A binder for this site faces a chemical compromise: the target's strands expose greasy side chains beside polar and charged ones, and covering the former risks cutting the latter off from water. The target is a bacterial cyclic nucleotide-binding domain-containing protein, and the binder is a helical, 80-residue minibinder. All structures and binding outcomes here are computed predictions, not assay results.

Target: MIDMPPPSSLPKADLRGLIAAIAAATSEDSLGNVFQAQQWELVAPYLQPMQLVSGQVLFAQGASDRTLYFVESGSLSVHYEDEKERLRLAIVGPGSLVGEGAFFSHRPRSATVQAGSDARLWALPALRYAELCNRQPALALQLAMAAGAVLAKRLANRRRRIAAT

Starting binder: MDDWLKKLIDQNREALEDYEAAGETPEAKEKVKEKIWFFIMHYFKKAKTDDTDVVLKAAKENFSESRYNIVLEVVKEIKQ

Modelled complex:
Amino acid sequence: MIDMPPPSSLPKADLRGLIAAIAAATSEDSLGNVFQAQQWELVAPYLQPMQLVSGQVLFAQGASDRTLYFVESGSLSVHYEDEKERLRLAIVGPGSLVGEGAFFSHRPRSATVQAGSDARLWALPALRYAELCNRQPALALQLAMAAGAVLAKRLANRRRRIAAT
Amino acid sequence: MDDWLKKLIDQNREALEDYEAAGETPEAKEKVKEKIWFFIMHYFKKAKTDDTDVVLKAAKENFSESRYNIVLEVVKEIKQ
Repeated sequence: MIDMPPPSSLPKADLRGLIAAIAAATSEDSLGNVFQAQQWELVAPYLQPMQLVSGQVLFAQGASDRTLYFVESGSLSVHYEDEKERLRLAIVGPGSLVGEGAFFSHRPRSATVQAGSDARLWALPALRYAELCNRQPALALQLAMAAGAVLAKRLANRRRRIAAT
Repeated sequence: MDDWLKKLIDQNREALEDYEAAGETPEAKEKVKEKIWFFIMHYFKKAKTDDTDVVLKAAKENFSESRYNIVLEVVKEIKQ
């Protein structure tokens, strides 16, 4: 069964909050100015809004889903146990993303992501990313490059070496 | 148990050092408290305990009063 496209009368996804969060973000692992507003309008139909309540698990280590998530508001914890059973933990805030590890590698989630507060996210499921690749390949490439930059910044953080989320 | 408690103290120390280096802003305080909460919960899981008094005693023995008070705030929130 395939999902029906939304009728033309449905409200378009409103990314103004996400765009503002990206512009305001100061963390090293934020997305940065990946898109102009017009480009975000072209990407918006591929994103689905979602809300987490504090404590809710977005995805668990070992899960097979490949969805990429952009953080508009709230805080998320990213955690896993390393080979010495030590808890590795990072906090991801607005203007960044989680889920890039499985998005790129096609392997199970390397960490658990859990809401540290009420949070608003935008989901990009793998099927929707494939559709973006078909319809807007330059934007899909730029989005993947931005997610890759986040991954690279996270790997370079010596004090908090976090596996890809 | 002592090994896991030492790991907890070491990880809390690192988080508290990051908080201090960040300028001890309210935003940094909320971040460090969230990290300490996760480290304490992980300690409880690995050591198979829920004894917050052991955590507080170790924090008092190993940290300055200002660092201890942050751990105490987190423990109070756990008990609620």

Each mutant makes one swap in the working design, the best binder so far.

## Mutant 1

Problem: The binder's His42, on helix 2, hydrogen-bonds to target Glu81 and rests against Leu87. What happens to binding with valine in its place?

Solution: Predicted binding deteriorates sharply, and no reliable pose emerges. Valine is shorter, and its side chain cannot hydrogen-bond, which may explain the loss.

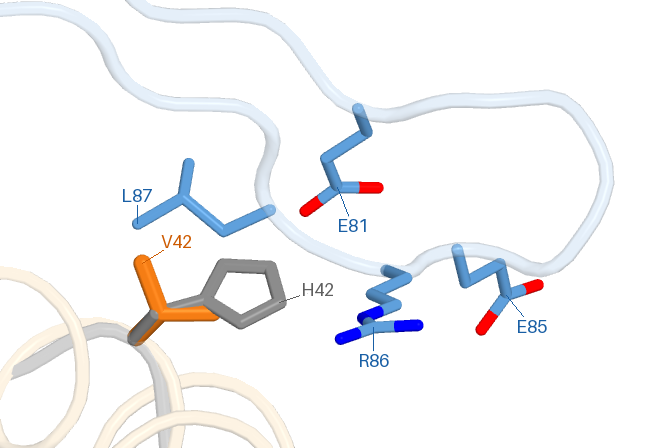
Valine (orange) in place of His42 (gray), overlaid on the earlier pose near target Glu81 and Leu87 (blue). Throughout, dashed lines are the polar contacts of just the one model drawn; a bond that most other predictions lack is treated as absent in the text.

## Mutant 2

Problem: On helix 2, binder Glu34 hydrogen-bonds to target Ser75 and touches Ile91 and Gly116. Is methionine here an improvement?

Solution: Yes, a large predicted improvement, and this becomes the working design. Methionine touches all three residues without the hydrogen bond. This patch probably prefers a greasy neighbor to a partly buried charge.

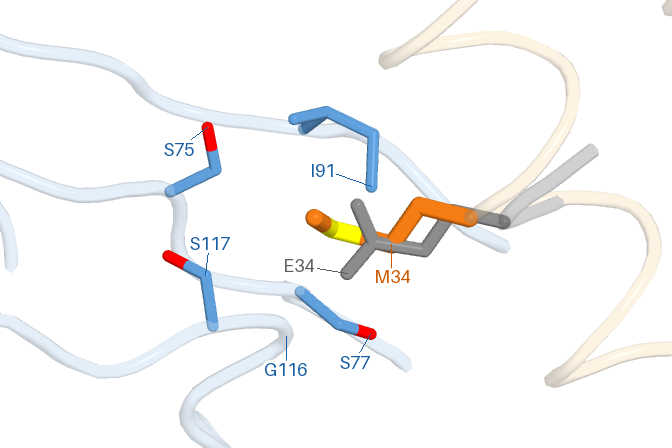
Methionine in place of Glu34, near target Ser75, Ile91 and Gly116.

## Mutant 3

Problem: Binder Phe38, on helix 2, covers target Ser77, His79, Leu89, Gln114 and Gly116. Which direction does binding move with methionine instead?

Solution: Predicted binding stays flat, so phenylalanine remains. Methionine reaches only Ser77, His79 and Leu89, but that nonpolar coverage apparently suffices.

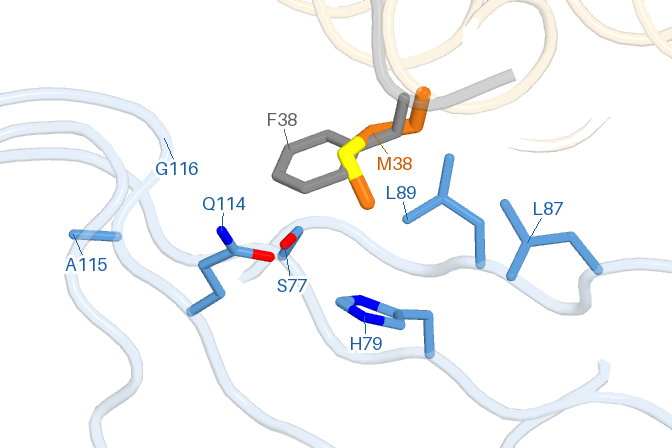
Methionine in place of Phe38, near target Ser77, His79 and Leu89.

## Mutant 4

Problem: Binder Lys79, on helix 4, has no lasting target contact. What's the likely effect of arginine in its place?

Solution: Likely no real change, and lysine stays. Arginine keeps the charge and likewise finds no steady partner.

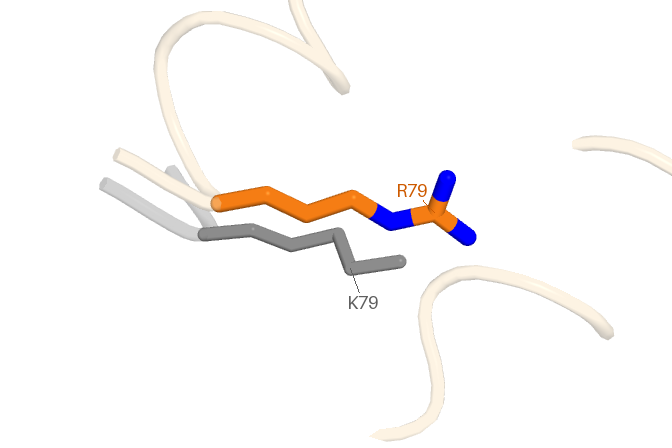
Arginine in place of Lys79, with no target residue nearby.

## Mutant 5

Problem: Binder His42 hydrogen-bonds to target Glu81 and now lies against Arg86 as well as Leu87. Does glutamate here bring stronger binding?

Solution: No, predicted binding weakens greatly, leaving no trustworthy pose. Glutamate probably cannot supply histidine's hydrogen bond, and it may also repel Glu81.

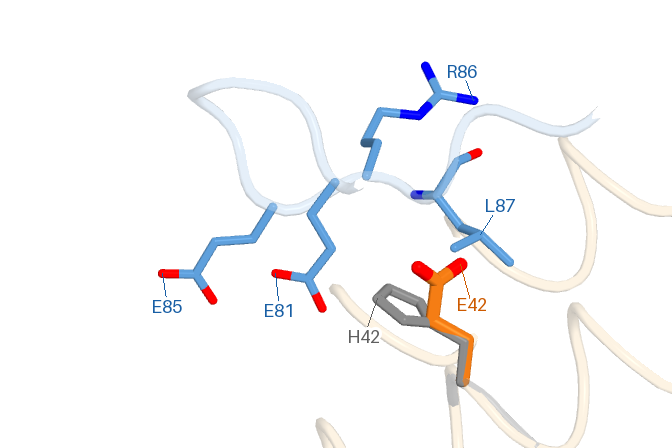
Glutamate in place of His42, overlaid on the earlier pose near target Glu81 and Arg86.

## Mutant 6

Problem: Binder Lys35, on helix 2, leans on target Leu89 and Ile91. What happens with glutamine in its place?

Solution: Binding probably stays level in the model, and lysine is retained. Glutamine keeps both contacts, suggesting that the carbon stem matters more than the charge.

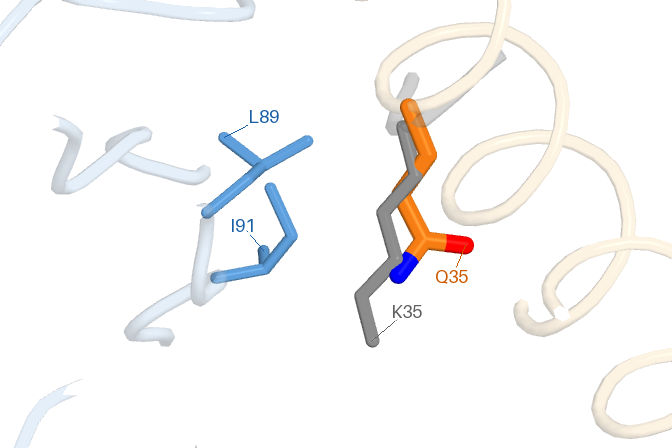
Glutamine in place of Lys35, near target Leu89 and Ile91.

## Mutant 7

Problem: On helix 1, binder Gln11 touches target Arg86 and hydrogen-bonds to the backbone of Leu87. Is tryptophan here an improvement?

Solution: No, it's a large predicted step backward, with no dependable pose. The bulky ring may crowd the strand and forfeit the backbone bond.

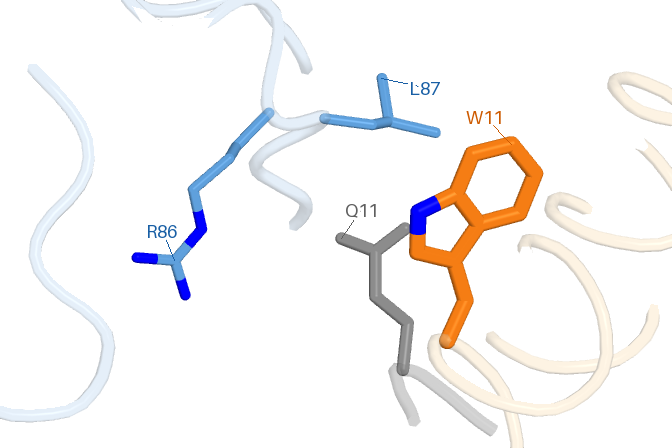
Tryptophan in place of Gln11, near target Arg86 and Leu87.

## Mutant 8

Problem: Binder His42 sits against target Glu81, Arg86 and Leu87, hydrogen-bonding to the first. Which direction does binding move with asparagine instead?

Solution: Steeply downward in the prediction, and the pose becomes uncertain. Asparagine can donate hydrogen bonds, so histidine's reach and ring shape probably matter too.

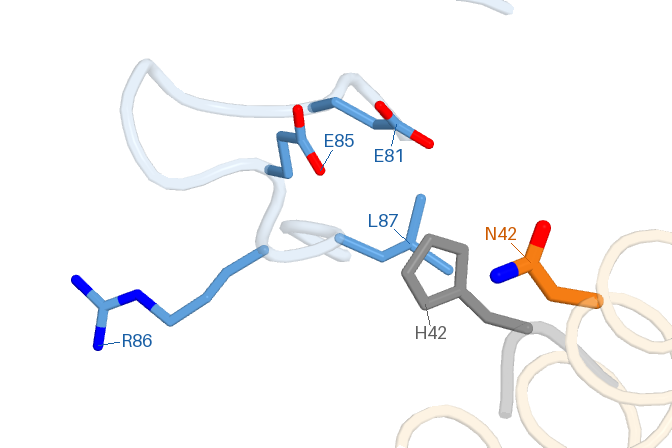
Asparagine in place of His42, near target Glu81, Arg86 and Leu87.

## Mutant 9

Problem: Binder Glu14, on helix 1, forms a salt bridge with target Arg161. What's the likely effect of arginine in its place?

Solution: A predicted loss in binding, so glutamate stays. The bridge disappears and the new arginine sits near target Arg86, probably repelling it. Binder Gln11 also stops touching Arg86.

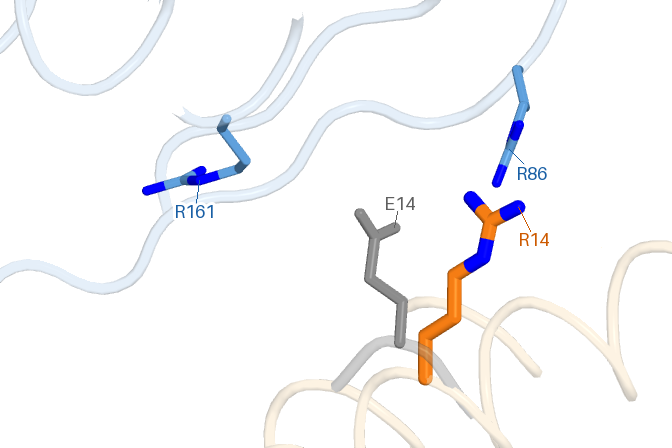
Arginine in place of Glu14, near target Arg86 and Arg161.

## Mutant 10

Problem: Binder Lys76, on helix 4, makes no consistent target contact. Does glutamate in its place bring stronger binding?

Solution: No; predicted binding matches the working design, which stands. Glutamate also lacks a steady partner. Binder Gln11 again loses touch with target Arg86, so that contact seems dispensable.

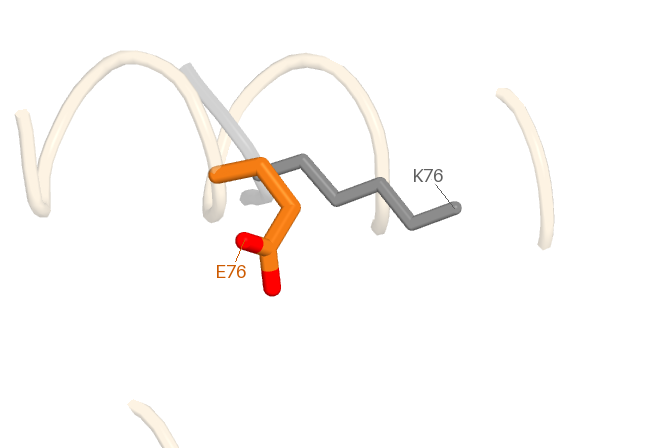
Glutamate in place of Lys76, with no target residue nearby.

## Mutant 11

Problem: Binder Met34 rests on target Ser75, Ile91 and Gly116. What happens with isoleucine in its place?

Solution: Predicted binding improves, and the swap joins the working design. Isoleucine keeps only Ile91 and Gly116, so the contacts alone don't explain the gain. A stiffer nonpolar side chain may lose less freedom on binding.

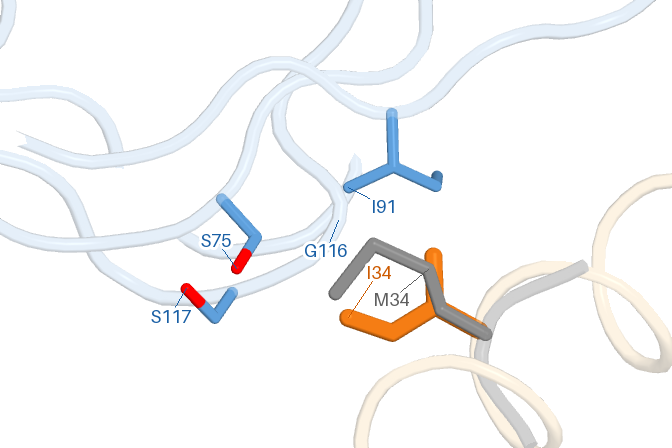
Isoleucine in place of Met34, near target Ser75, Ile91 and Gly116.

## Mutant 12

Problem: Binder Phe38 spans target Ser77, His79, Leu89, Gln114 and Gly116. Is asparagine here an improvement?

Solution: No, it's a major predicted step backward. Only the Leu89 contact survives; asparagine is probably too short and polar to cover this surface.

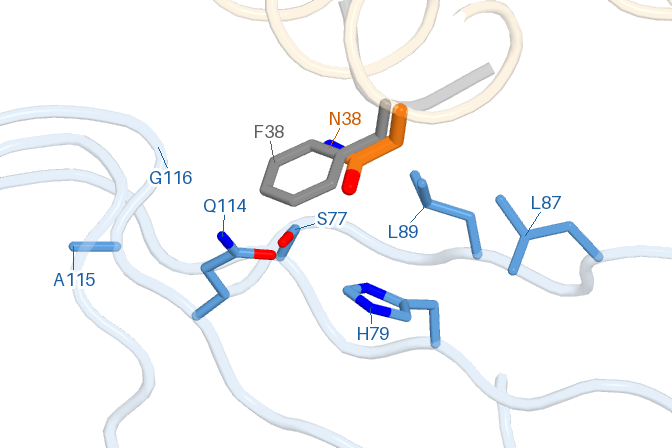
Asparagine in place of Phe38, near target Ser77, His79 and Leu89.

## Mutant 13

Problem: Binder Lys7, on helix 1, just grazes target Lys84. Which direction does binding move with isoleucine instead?

Solution: Upward in the prediction, and the working design adopts it. Isoleucine settles against target Arg86, plausibly using its carbon stem while removing a positive charge from a positive neighborhood.

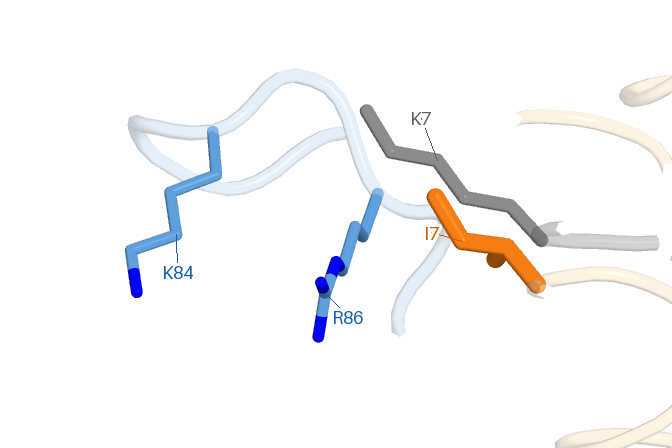
Isoleucine in place of Lys7, near target Lys84 and Arg86.

## Mutant 14

Problem: Binder Lys46, on helix 2, forms salt bridges with target Glu81 and Glu85 and lies against the latter. What's the likely effect of proline here?

Solution: A large predicted loss, with no convincing pose. Proline removes the charge and may distort the helix; this mutant cannot separate the two effects.

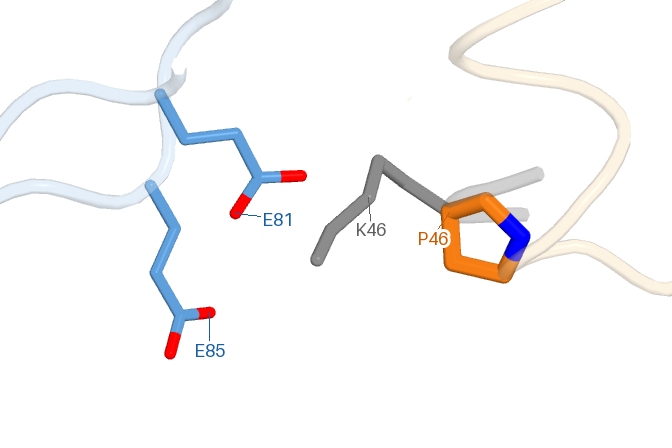
Proline in place of Lys46, near target Glu81 and Glu85.

## Mutant 15

Problem: Binder Ile7 nestles against target Arg86. Does valine in its place bring stronger binding?

Solution: No; predicted binding is on par, and isoleucine stays. Valine keeps the contact, so a smaller nonpolar branch seems enough.

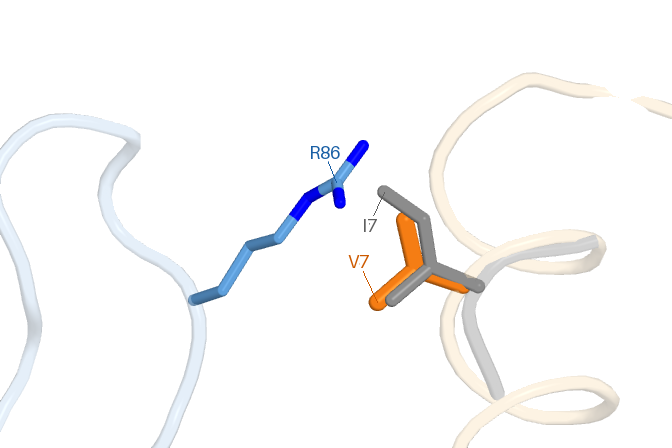
Valine in place of Ile7, near target Arg86.

## Mutant 16

Problem: Binder Phe38 now contacts target Ser77, His79, Leu89 and Gln114. What happens with leucine in its place?

Solution: Predicted binding deteriorates, so phenylalanine remains. Leucine holds only His79 and Leu89. Since the longer methionine reaches Ser77 and is tolerated, reach probably matters alongside greasiness.

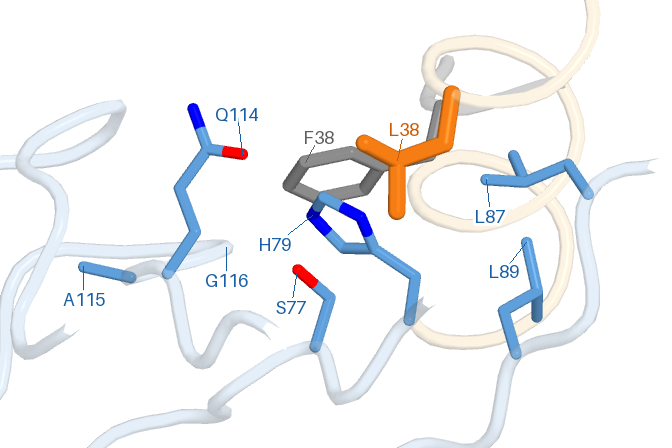
Leucine in place of Phe38, near target Ser77, His79 and Leu89.

## Mutant 17

Problem: Binder His42 touches target Glu81, Arg86 and Leu87, hydrogen-bonding to Glu81 and now also to the backbone of Glu85. Is methionine here an improvement?

Solution: No, predicted binding falls heavily, with no credible pose. Methionine offers bulk but neither hydrogen bond. Together, the swaps here suggest a need for both histidine's shape and its polar nitrogens.

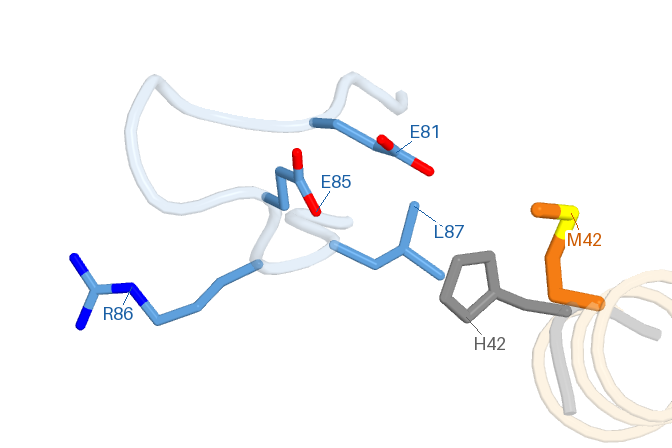
Methionine in place of His42, near target Glu81, Glu85, Arg86 and Leu87.

## Mutant 18

Problem: Binder Lys31, on helix 2, touches target Ile91. Which direction does binding move with threonine instead?

Solution: Nowhere; the prediction stays flat, and lysine is kept. Threonine also touches Ile91, so neither length nor charge appears essential.

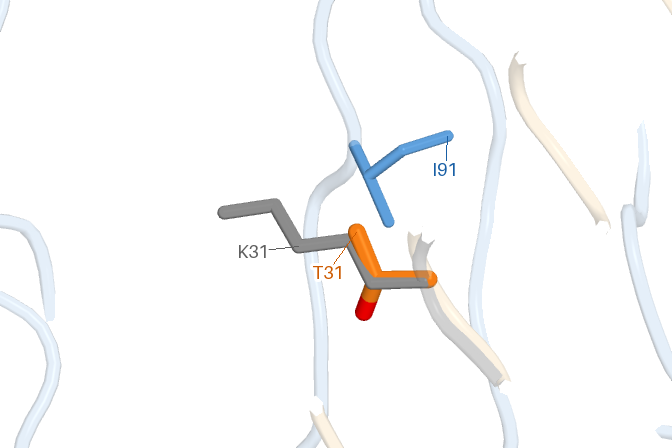
Threonine in place of Lys31, near target Ile91.

## What this target wants

The best design carries isoleucine in place of both Lys7 and Glu34, and is predicted to bind far better than the starting binder, with a confidently modelled interface.

Final binder: MDDWLKILIDQNREALEDYEAAGETPEAKEKVKIKIWFFIMHYFKKAKTDDTDVVLKAAKENFSESRYNIVLEVVKEIKQ

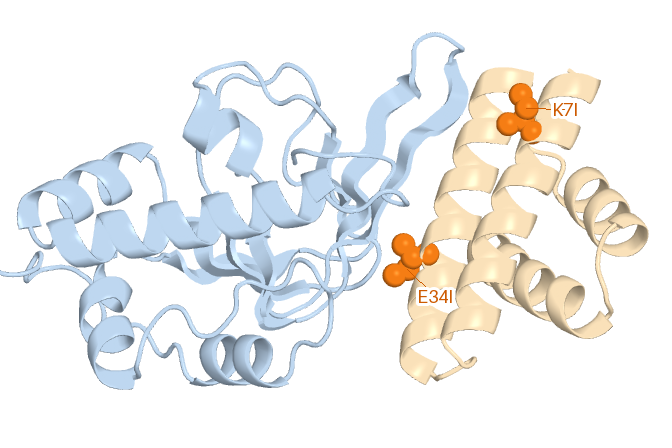
The final complex, with the target pale blue, the binder pale orange and the changed side chains as orange spheres.

The predictions favor nonpolar side chains at three binder positions: isoleucine at 34 against target Ile91 and Gly116, isoleucine or valine at 7 against Arg86, and phenylalanine or methionine at 38 across Ser77, His79 and Leu89. Binder Trp4 and Phe39 also contact the target, but are untested.

They also favor keeping the binder's polar anchors: His42 bonded to target Glu81 and the Glu85 backbone, Gln11 to the Leu87 backbone, Glu14 paired with Arg161, and Lys46 with Glu81 and Glu85. Only His42 is tested with several replacements, and it tolerates none of them. Binder positions 31, 35, 76 and 79 each accept the one swap tried.

The modelled results argue against replacing the binder's His42, shortening or polarizing its side chain at 38, placing a bulky ring at 11 or proline at 46, and putting positive charge near target Arg86.